The target is a lasso peptide biosynthesis PqqD family chaperone from Streptomyces.

Target sequence: MSYSLAPHVAAAETDDGMVLLHETTGRYWMLNTTGAAVVRSLRQGKEVAEIVDELSARFSLDITRVTADVDALLKRLTEAGLVTR

Starting nanobody, numbered sequentially along its chain: DVQLVESGGGLVQPGGSLRLSCAASGFTISSYATSWFRQAPGKEREFIGAISDGDVIKYYAVSEKGRFTISRDNSKNTLYLQMNSLRPEDTAVYYCAAGRTRYPSGMYMGGDYWGQGTLVTVSS

Modelled complex:
Amino acid sequence: MSYSLAPHVAAAETDDGMVLLHETTGRYWMLNTTGAAVVRSLRQGKEVAEIVDELSARFSLDITRVTADVDALLKRLTEAGLVTR
Amino acid sequence: DVQLVESGGGLVQPGGSLRLSCAASGFTISSYATSWFRQAPGKEREFIGAISDGDVIKYYAVSEKGRFTISRDNSKNTLYLQMNSLRPEDTAVYYCAAGRTRYPSGMYMGGDYWGQGTLVTVSS
Repeated sequence: MSYSLAPHVAAAETDDGMVLLHETTGRYWMLNTTGAAVVRSLRQGKEVAEIVDELSARFSLDITRVTADVDALLKRLTEAGLVTR
Repeated sequence: DVQLVESGGGLVQPGGSLRLSCAASGFTISSYATSWFRQAPGKEREFIGAISDGDVIKYYAVSEKGRFTISRDNSKNTLYLQMNSLRPEDTAVYYCAAGRTRYPSGMYMGGDYWGQGTLVTVSS
């Protein structure tokens, strides 16, 4: 299953994360370090399974927990109109 | 009636400083995450910085190089943006925005309310 950033979404890097702005709706999200990493990987065209593997290895985290956290984040971004399937 | 009103824009010389204000009415600004954005002609709206609800955390876009400082005076229900060492590239309409939807992991969603903007022109 793959996701992509919705059209008309602007991204800005912050010291500890990222801000996504949907330019048409004016809704924006302030993402933490993990959320920003997920979004960067989506912009590179990576699949969810690859993203989970990379985050688990990069931060030395349990893959089951990372899978749940990534799935929850993507659900919320989709509901906010910032990401599409 | 919820309203955000920006003020303090105007013409300023390169190298100058300017302080923008965003007065909130109809809600208590400290209960919201509040942000500054700007939009130069022909460009996408750009995030500058934000203060979380409760004044716990400040966020800045990395591109700002520490020239801009965001602050809030909760007793005046007002958000501020201090801009120093201004350059012609800072010419834009500056907007404030607010929202208070908090998610686990410390992420926020904003854009419930936007001001109409105040124009800053940096030119000799």

All structures and binding outcomes here are computed predictions, and none has been measured.

## Step 1: G110D

Binder G110, in the CDR3 loop, hydrogen-bonds backbone to backbone with target Y28. What happens with the swap G110D?

Result: Predicted binding is greatly reduced, and no reliable bound structure emerges. The paired backbones may leave no room for a side chain. The starting design remains the running best.

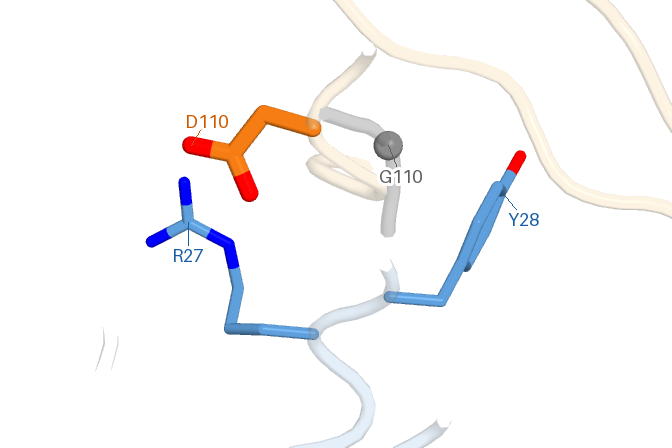
G110D is overlaid on the earlier pose, with the old residue gray, the new orange, and target R27 and Y28 blue. Only one of the repeated predictions is pictured each time, with dashes for its possible hydrogen bonds; the text goes by what most predictions agree on, which may be fewer bonds.

## Step 2: Y103W and M109G

In CDR3, Y103 rests on target W29 and R76, and M109 on target R27 and W29. How do Y103W and M109G fare together?

Result: Predicted binding is improved, making this the running best. W103 keeps the tyrosine's partners and reaches target helix residues L73, L77 and A80, while G109 makes little contact. Binder K65 gains a salt bridge to target D15, and binder P104 meets target R76. The larger ring plausibly covers more hydrophobic surface, though either swap could contribute.

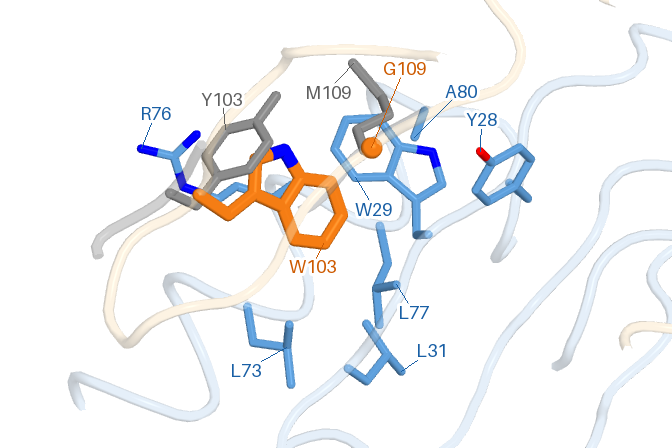
Y103W and M109G appear with target W29, L73, R76, L77 and A80.

## Step 3: M107R

M107, in CDR3, lies against target M30, L31, N32 and L73. What does M107R do?

Result: It sharply reduces predicted binding. R107 merely grazes target M30, probably because a charge is costly to bury in this mostly hydrophobic patch.

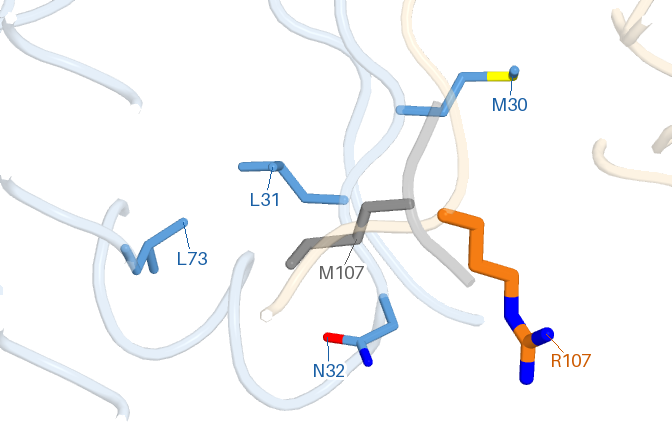
M107R is shown with target M30, L31, N32 and L73.

## Step 4: M107R and Y108R

Beside binder M107 and its patch, Y108 leans on target M30 and pairs with its backbone. What if Y108R accompanies M107R?

Result: Again, predicted binding is much reduced. R108 keeps the backbone bond, but R107 only brushes target L31 and N32, and packing on target Y28 and D15 thins. M107R could explain the loss by itself.

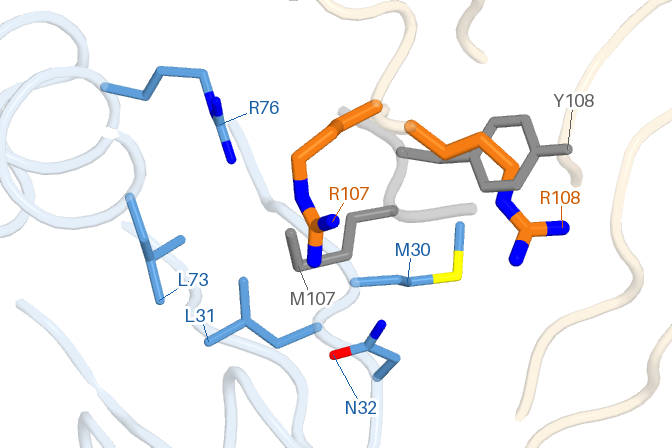
M107R and Y108R appear beside target M30, L31, N32 and L73.

## Step 5: W103Y and G110M

Binder W103 spans target W29 and the helix, while binder G110 hydrogen-bonds to target R27 and Y28. Where do W103Y and G110M lead?

Result: Predicted binding is heavily reduced, with no dependable model of the complex. Crowding at position 110 is the likelier cause, since the starting design accommodates Y103.

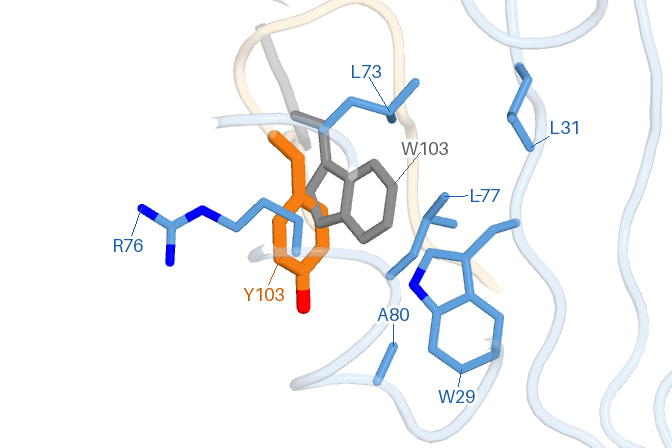
W103Y is drawn with target W29, L73, R76, L77 and A80.

## Step 6: Y59F

Y59, in CDR2, touches target M30. What comes of removing its hydroxyl with Y59F?

Result: Predicted binding is essentially unchanged. F59 still meets target M30, suggesting that the ring supplies the contact. The running best keeps Y59.

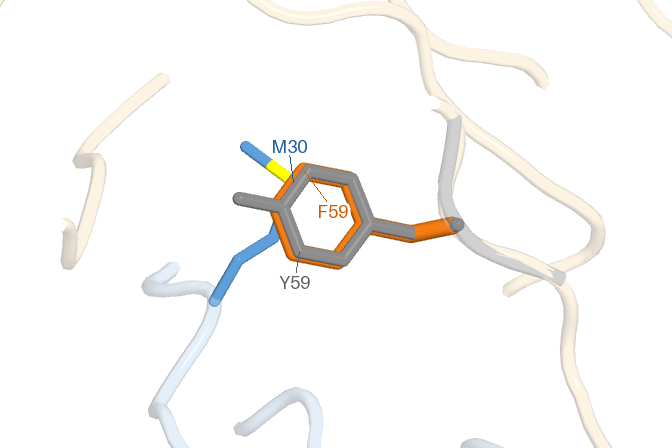
Y59F is shown beside target M30.

## Step 7: W103Y and M107L

Binder W103 and M107 share target L73, with M107 also touching target M30, L31 and N32. How does the design respond to W103Y with M107L?

Result: Predicted binding is reduced by a wide margin. Y103 reaches only target W29 and R76, L107 shifts to target W29, L31 and L77, and binder S105 loses its hydrogen bond to target N32. Shape seems to matter as well as hydrophobicity, though the swaps' effects cannot be separated.

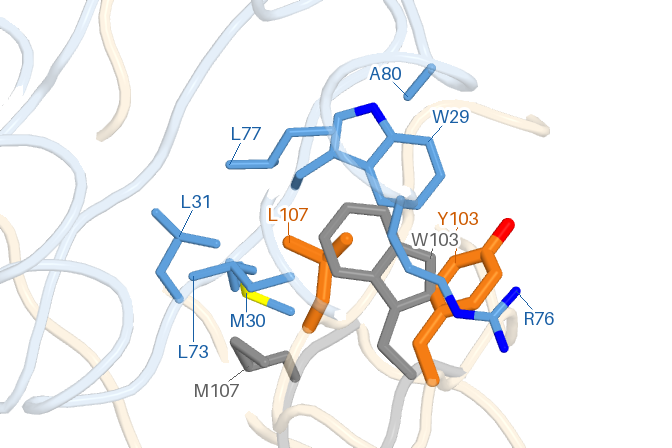
M107L and W103Y appear with target W29, L31, L73, R76 and L77.

## Step 8: G110D

Binder G110, bonded to target R27 and Y28, now neighbors a glycine at 109. What does G110D do in this setting?

Result: As before, predicted binding is greatly reduced and the binder cannot be reliably placed. A smaller neighbor apparently does not make aspartate fit.

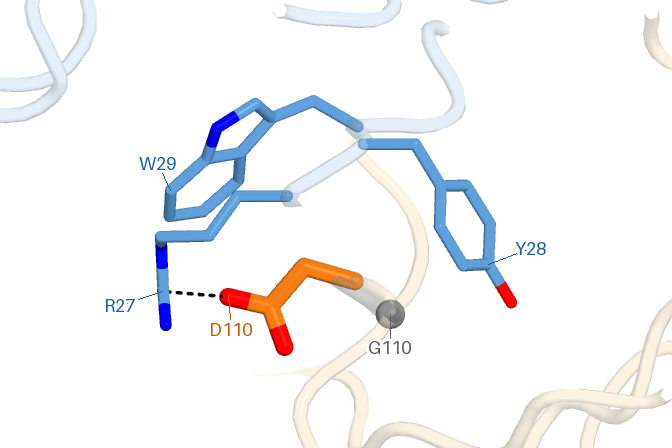
G110D is drawn with target R27, Y28 and W29.

## Step 9: M107R and G110V

Binder M107 sits on the patch around target L31, and binder G110 pairs with target Y28. What follows from M107R plus G110V?

Result: Predicted binding is severely reduced, leaving no trustworthy structure. M107R is damaging alone, and branched valine may also disturb the backbone pairing.

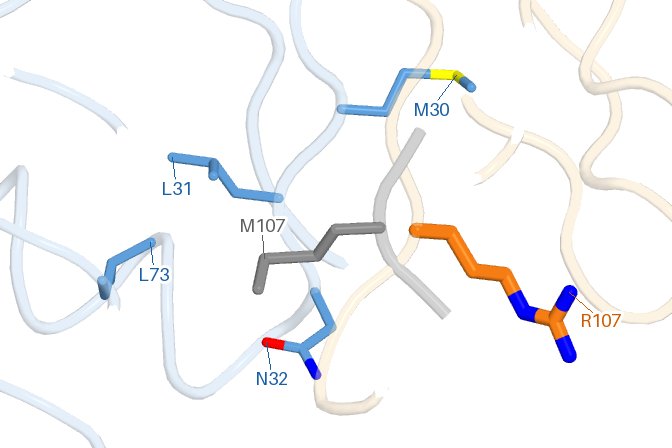
M107R appears among target M30, L31, N32 and L73.

## Step 10: Y108Q

Binder Y108 meets target M30 through both packing and a backbone hydrogen bond. What is the effect of Y108Q?

Result: The swap improves predicted binding and joins the running best. Q108 keeps the backbone bond without the packing, so the ring appears dispensable. Binder W103 leaves target A80, binder M107 leaves target M30, and binder S105 loses its bond to target N32. These losses do not explain the gain.

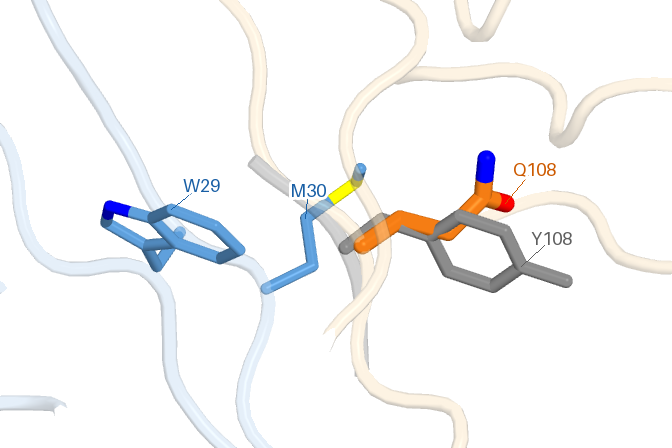
Y108Q is shown with target W29 and M30.

## Step 11: T101S and D112E

In CDR3, T101 touches target W29, and D112 forms a salt bridge with target R27. What do T101S and D112E bring?

Result: Predicted binding is improved, and both swaps carry forward. S101 still touches target W29, but E112 hardly meets target R27, and binder W114 loses contact with target L21. The salt bridge seems unnecessary, though the contacts give no clear reason for the improvement.

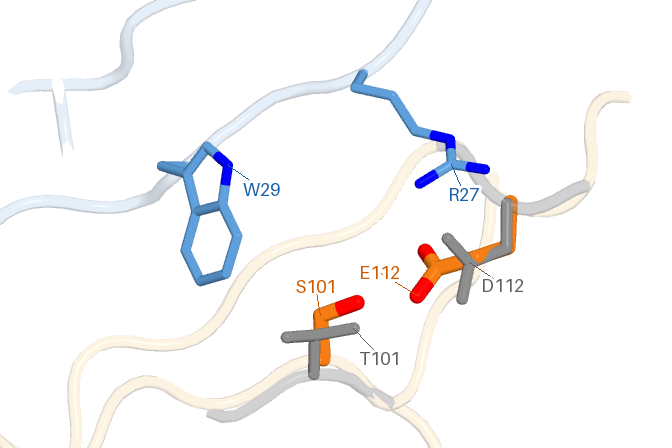
T101S and D112E appear with target R27 and W29.

## Step 12: G111Q

G111, in CDR3, only skims target G26, R27 and Y28. How does G111Q fare?

Result: Predicted binding is drastically reduced, with no convincing bound arrangement. Glycine may permit a loop shape or close approach that glutamine cannot.

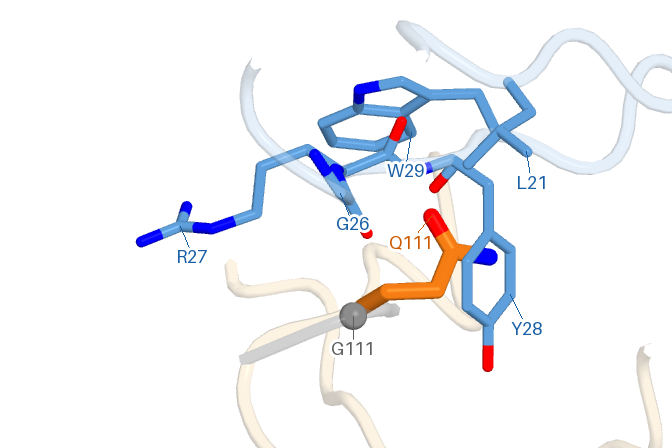
G111Q is overlaid on the earlier pose near target G26, R27 and Y28.

## Step 13: S101G and R102S

Binder S101 rests on target W29, which binder R102 just brushes. What happens when S101G and R102S shorten both?

Result: Predicted binding is reduced. Both new residues scarcely reach target W29. Contacts form with target R27 and N32, but binder A97 and W114 stop packing against target Y28. Looser packing on these target rings may account for the decline.

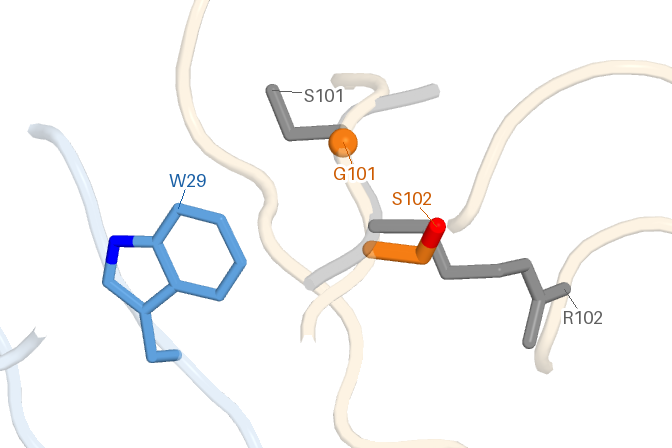
S101G and R102S are drawn beside target W29.

## Step 14: W103L and G110I

Binder W103 covers target W29, L73, R76 and L77, and binder G110 pairs with target Y28. What of W103L with G110I?

Result: The pair greatly reduces predicted binding and yields no reliable complex. Isoleucine probably crowds the paired backbones, and leucine may cover less of the helix.

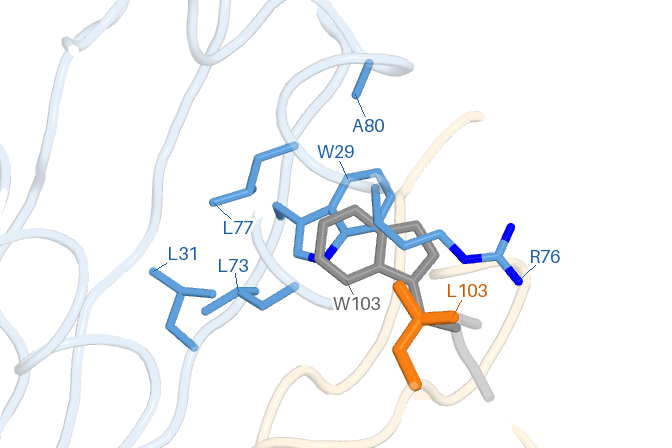
W103L appears with target W29, L73, R76 and L77.

## Step 15: A50Y and G110Y

A50, in CDR2, lightly touches target M30, while binder G110 bonds to target Y28. How do A50Y and G110Y affect the design?

Result: Predicted binding is strongly reduced, and the binder's placement is uncertain. This fits a need for glycine at 110, leaving the effect of A50Y unknown.

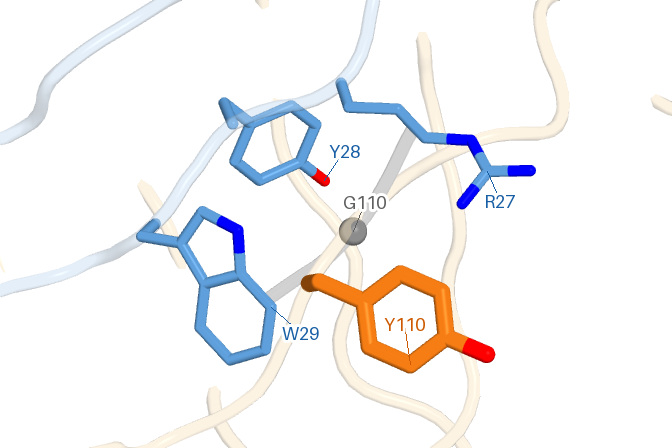
G110Y is overlaid on the earlier pose near target R27, Y28 and W29.

## Step 16: R102W and G111K

Binder R102 grazes target W29, and binder G111 grazes target G26 through Y28. What do R102W and G111K produce?

Result: Predicted binding is far reduced, without a dependable structure. Step 12 suggests that losing G111 could suffice, though the tryptophan may contribute.

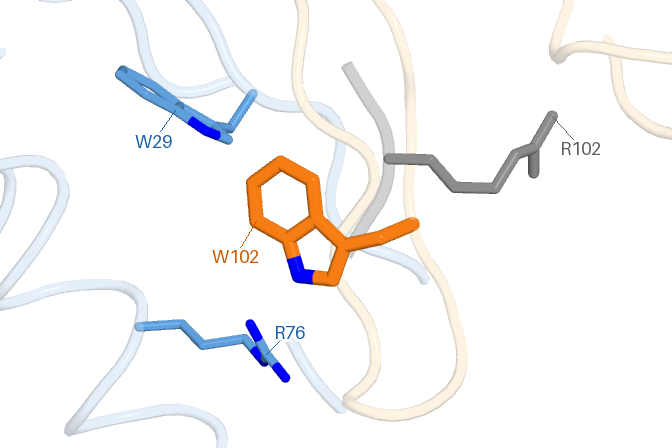
R102W is shown with target W29 and R76.

## Step 17: A97I and R102V

A97, at the base of CDR3, sits against target Y28, while binder R102 skims target W29. Where do A97I and R102V take the design?

Result: Predicted binding is steeply reduced, and no credible complex emerges. Isoleucine may crowd target Y28, but neither swap is tested alone.

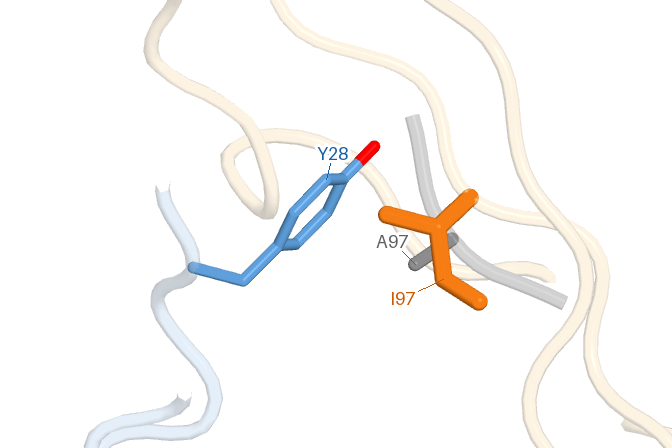
A97I is drawn beside target Y28.

## Step 18: W103Y and Q108R

Binder W103 bridges target W29 and the helix, and binder Q108 pairs with target M30. What happens with W103Y and Q108R?

Result: Predicted binding is greatly reduced. R108 keeps the backbone bond, but Y103 loses target L73 and L77. Binder M107 trades target N32 for W29 and L77, and binder P104 leaves target R76. The smaller ring is a plausible cause, although the added charge may matter too.

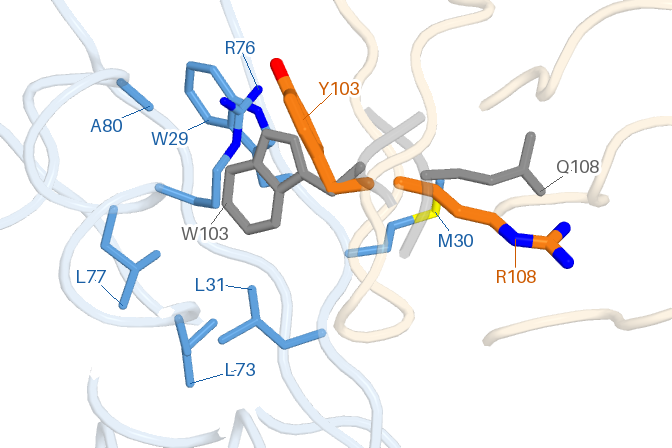
W103Y and Q108R appear with target W29, M30, L73, R76 and L77.

## What does this target want?

The best design overall comes from step 11 and carries T101S, Y103W, Y108Q, M109G and D112E. Its predicted binding is greatly improved over the start, and its interface is modelled with confidence.

Final sequence: DVQLVESGGGLVQPGGSLRLSCAASGFTISSYATSWFRQAPGKEREFIGAISDGDVIKYYAVSEKGRFTISRDNSKNTLYLQMNSLRPEDTAVYYCAAGRSRWPSGMQGGGEYWGQGTLVTVSS

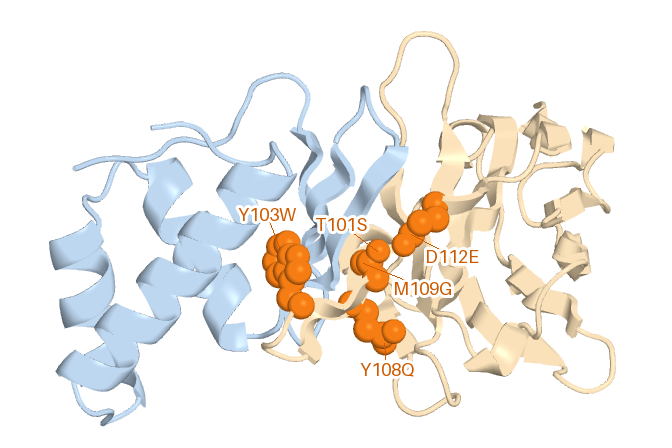
The final complex shows the target in pale blue, the binder in pale orange, and changed side chains as orange spheres.

The predictions favor a CDR3 that runs along the target's strand, pairing binder backbones at 108 and 110 with target M30 and Y28. Glutamine suits 108, and glycine is favored at 110 and 111. Tryptophan at 103 and methionine at 107 cover the largely hydrophobic surface around target W29, L31, L73 and L77.

Around this core, binder S35, F37, A97 and W114 surround target Y28, binder F47 and V62 meet the stretch around target T14, and either tyrosine or phenylalanine at binder 59 serves against target M30. The framework positions among these are never varied, so their preferences remain open.

The predictions argue against side chains at 110 or 111, arginine at 107 and, on evidence from combined swaps only, smaller residues at 103 or extra bulk at 97.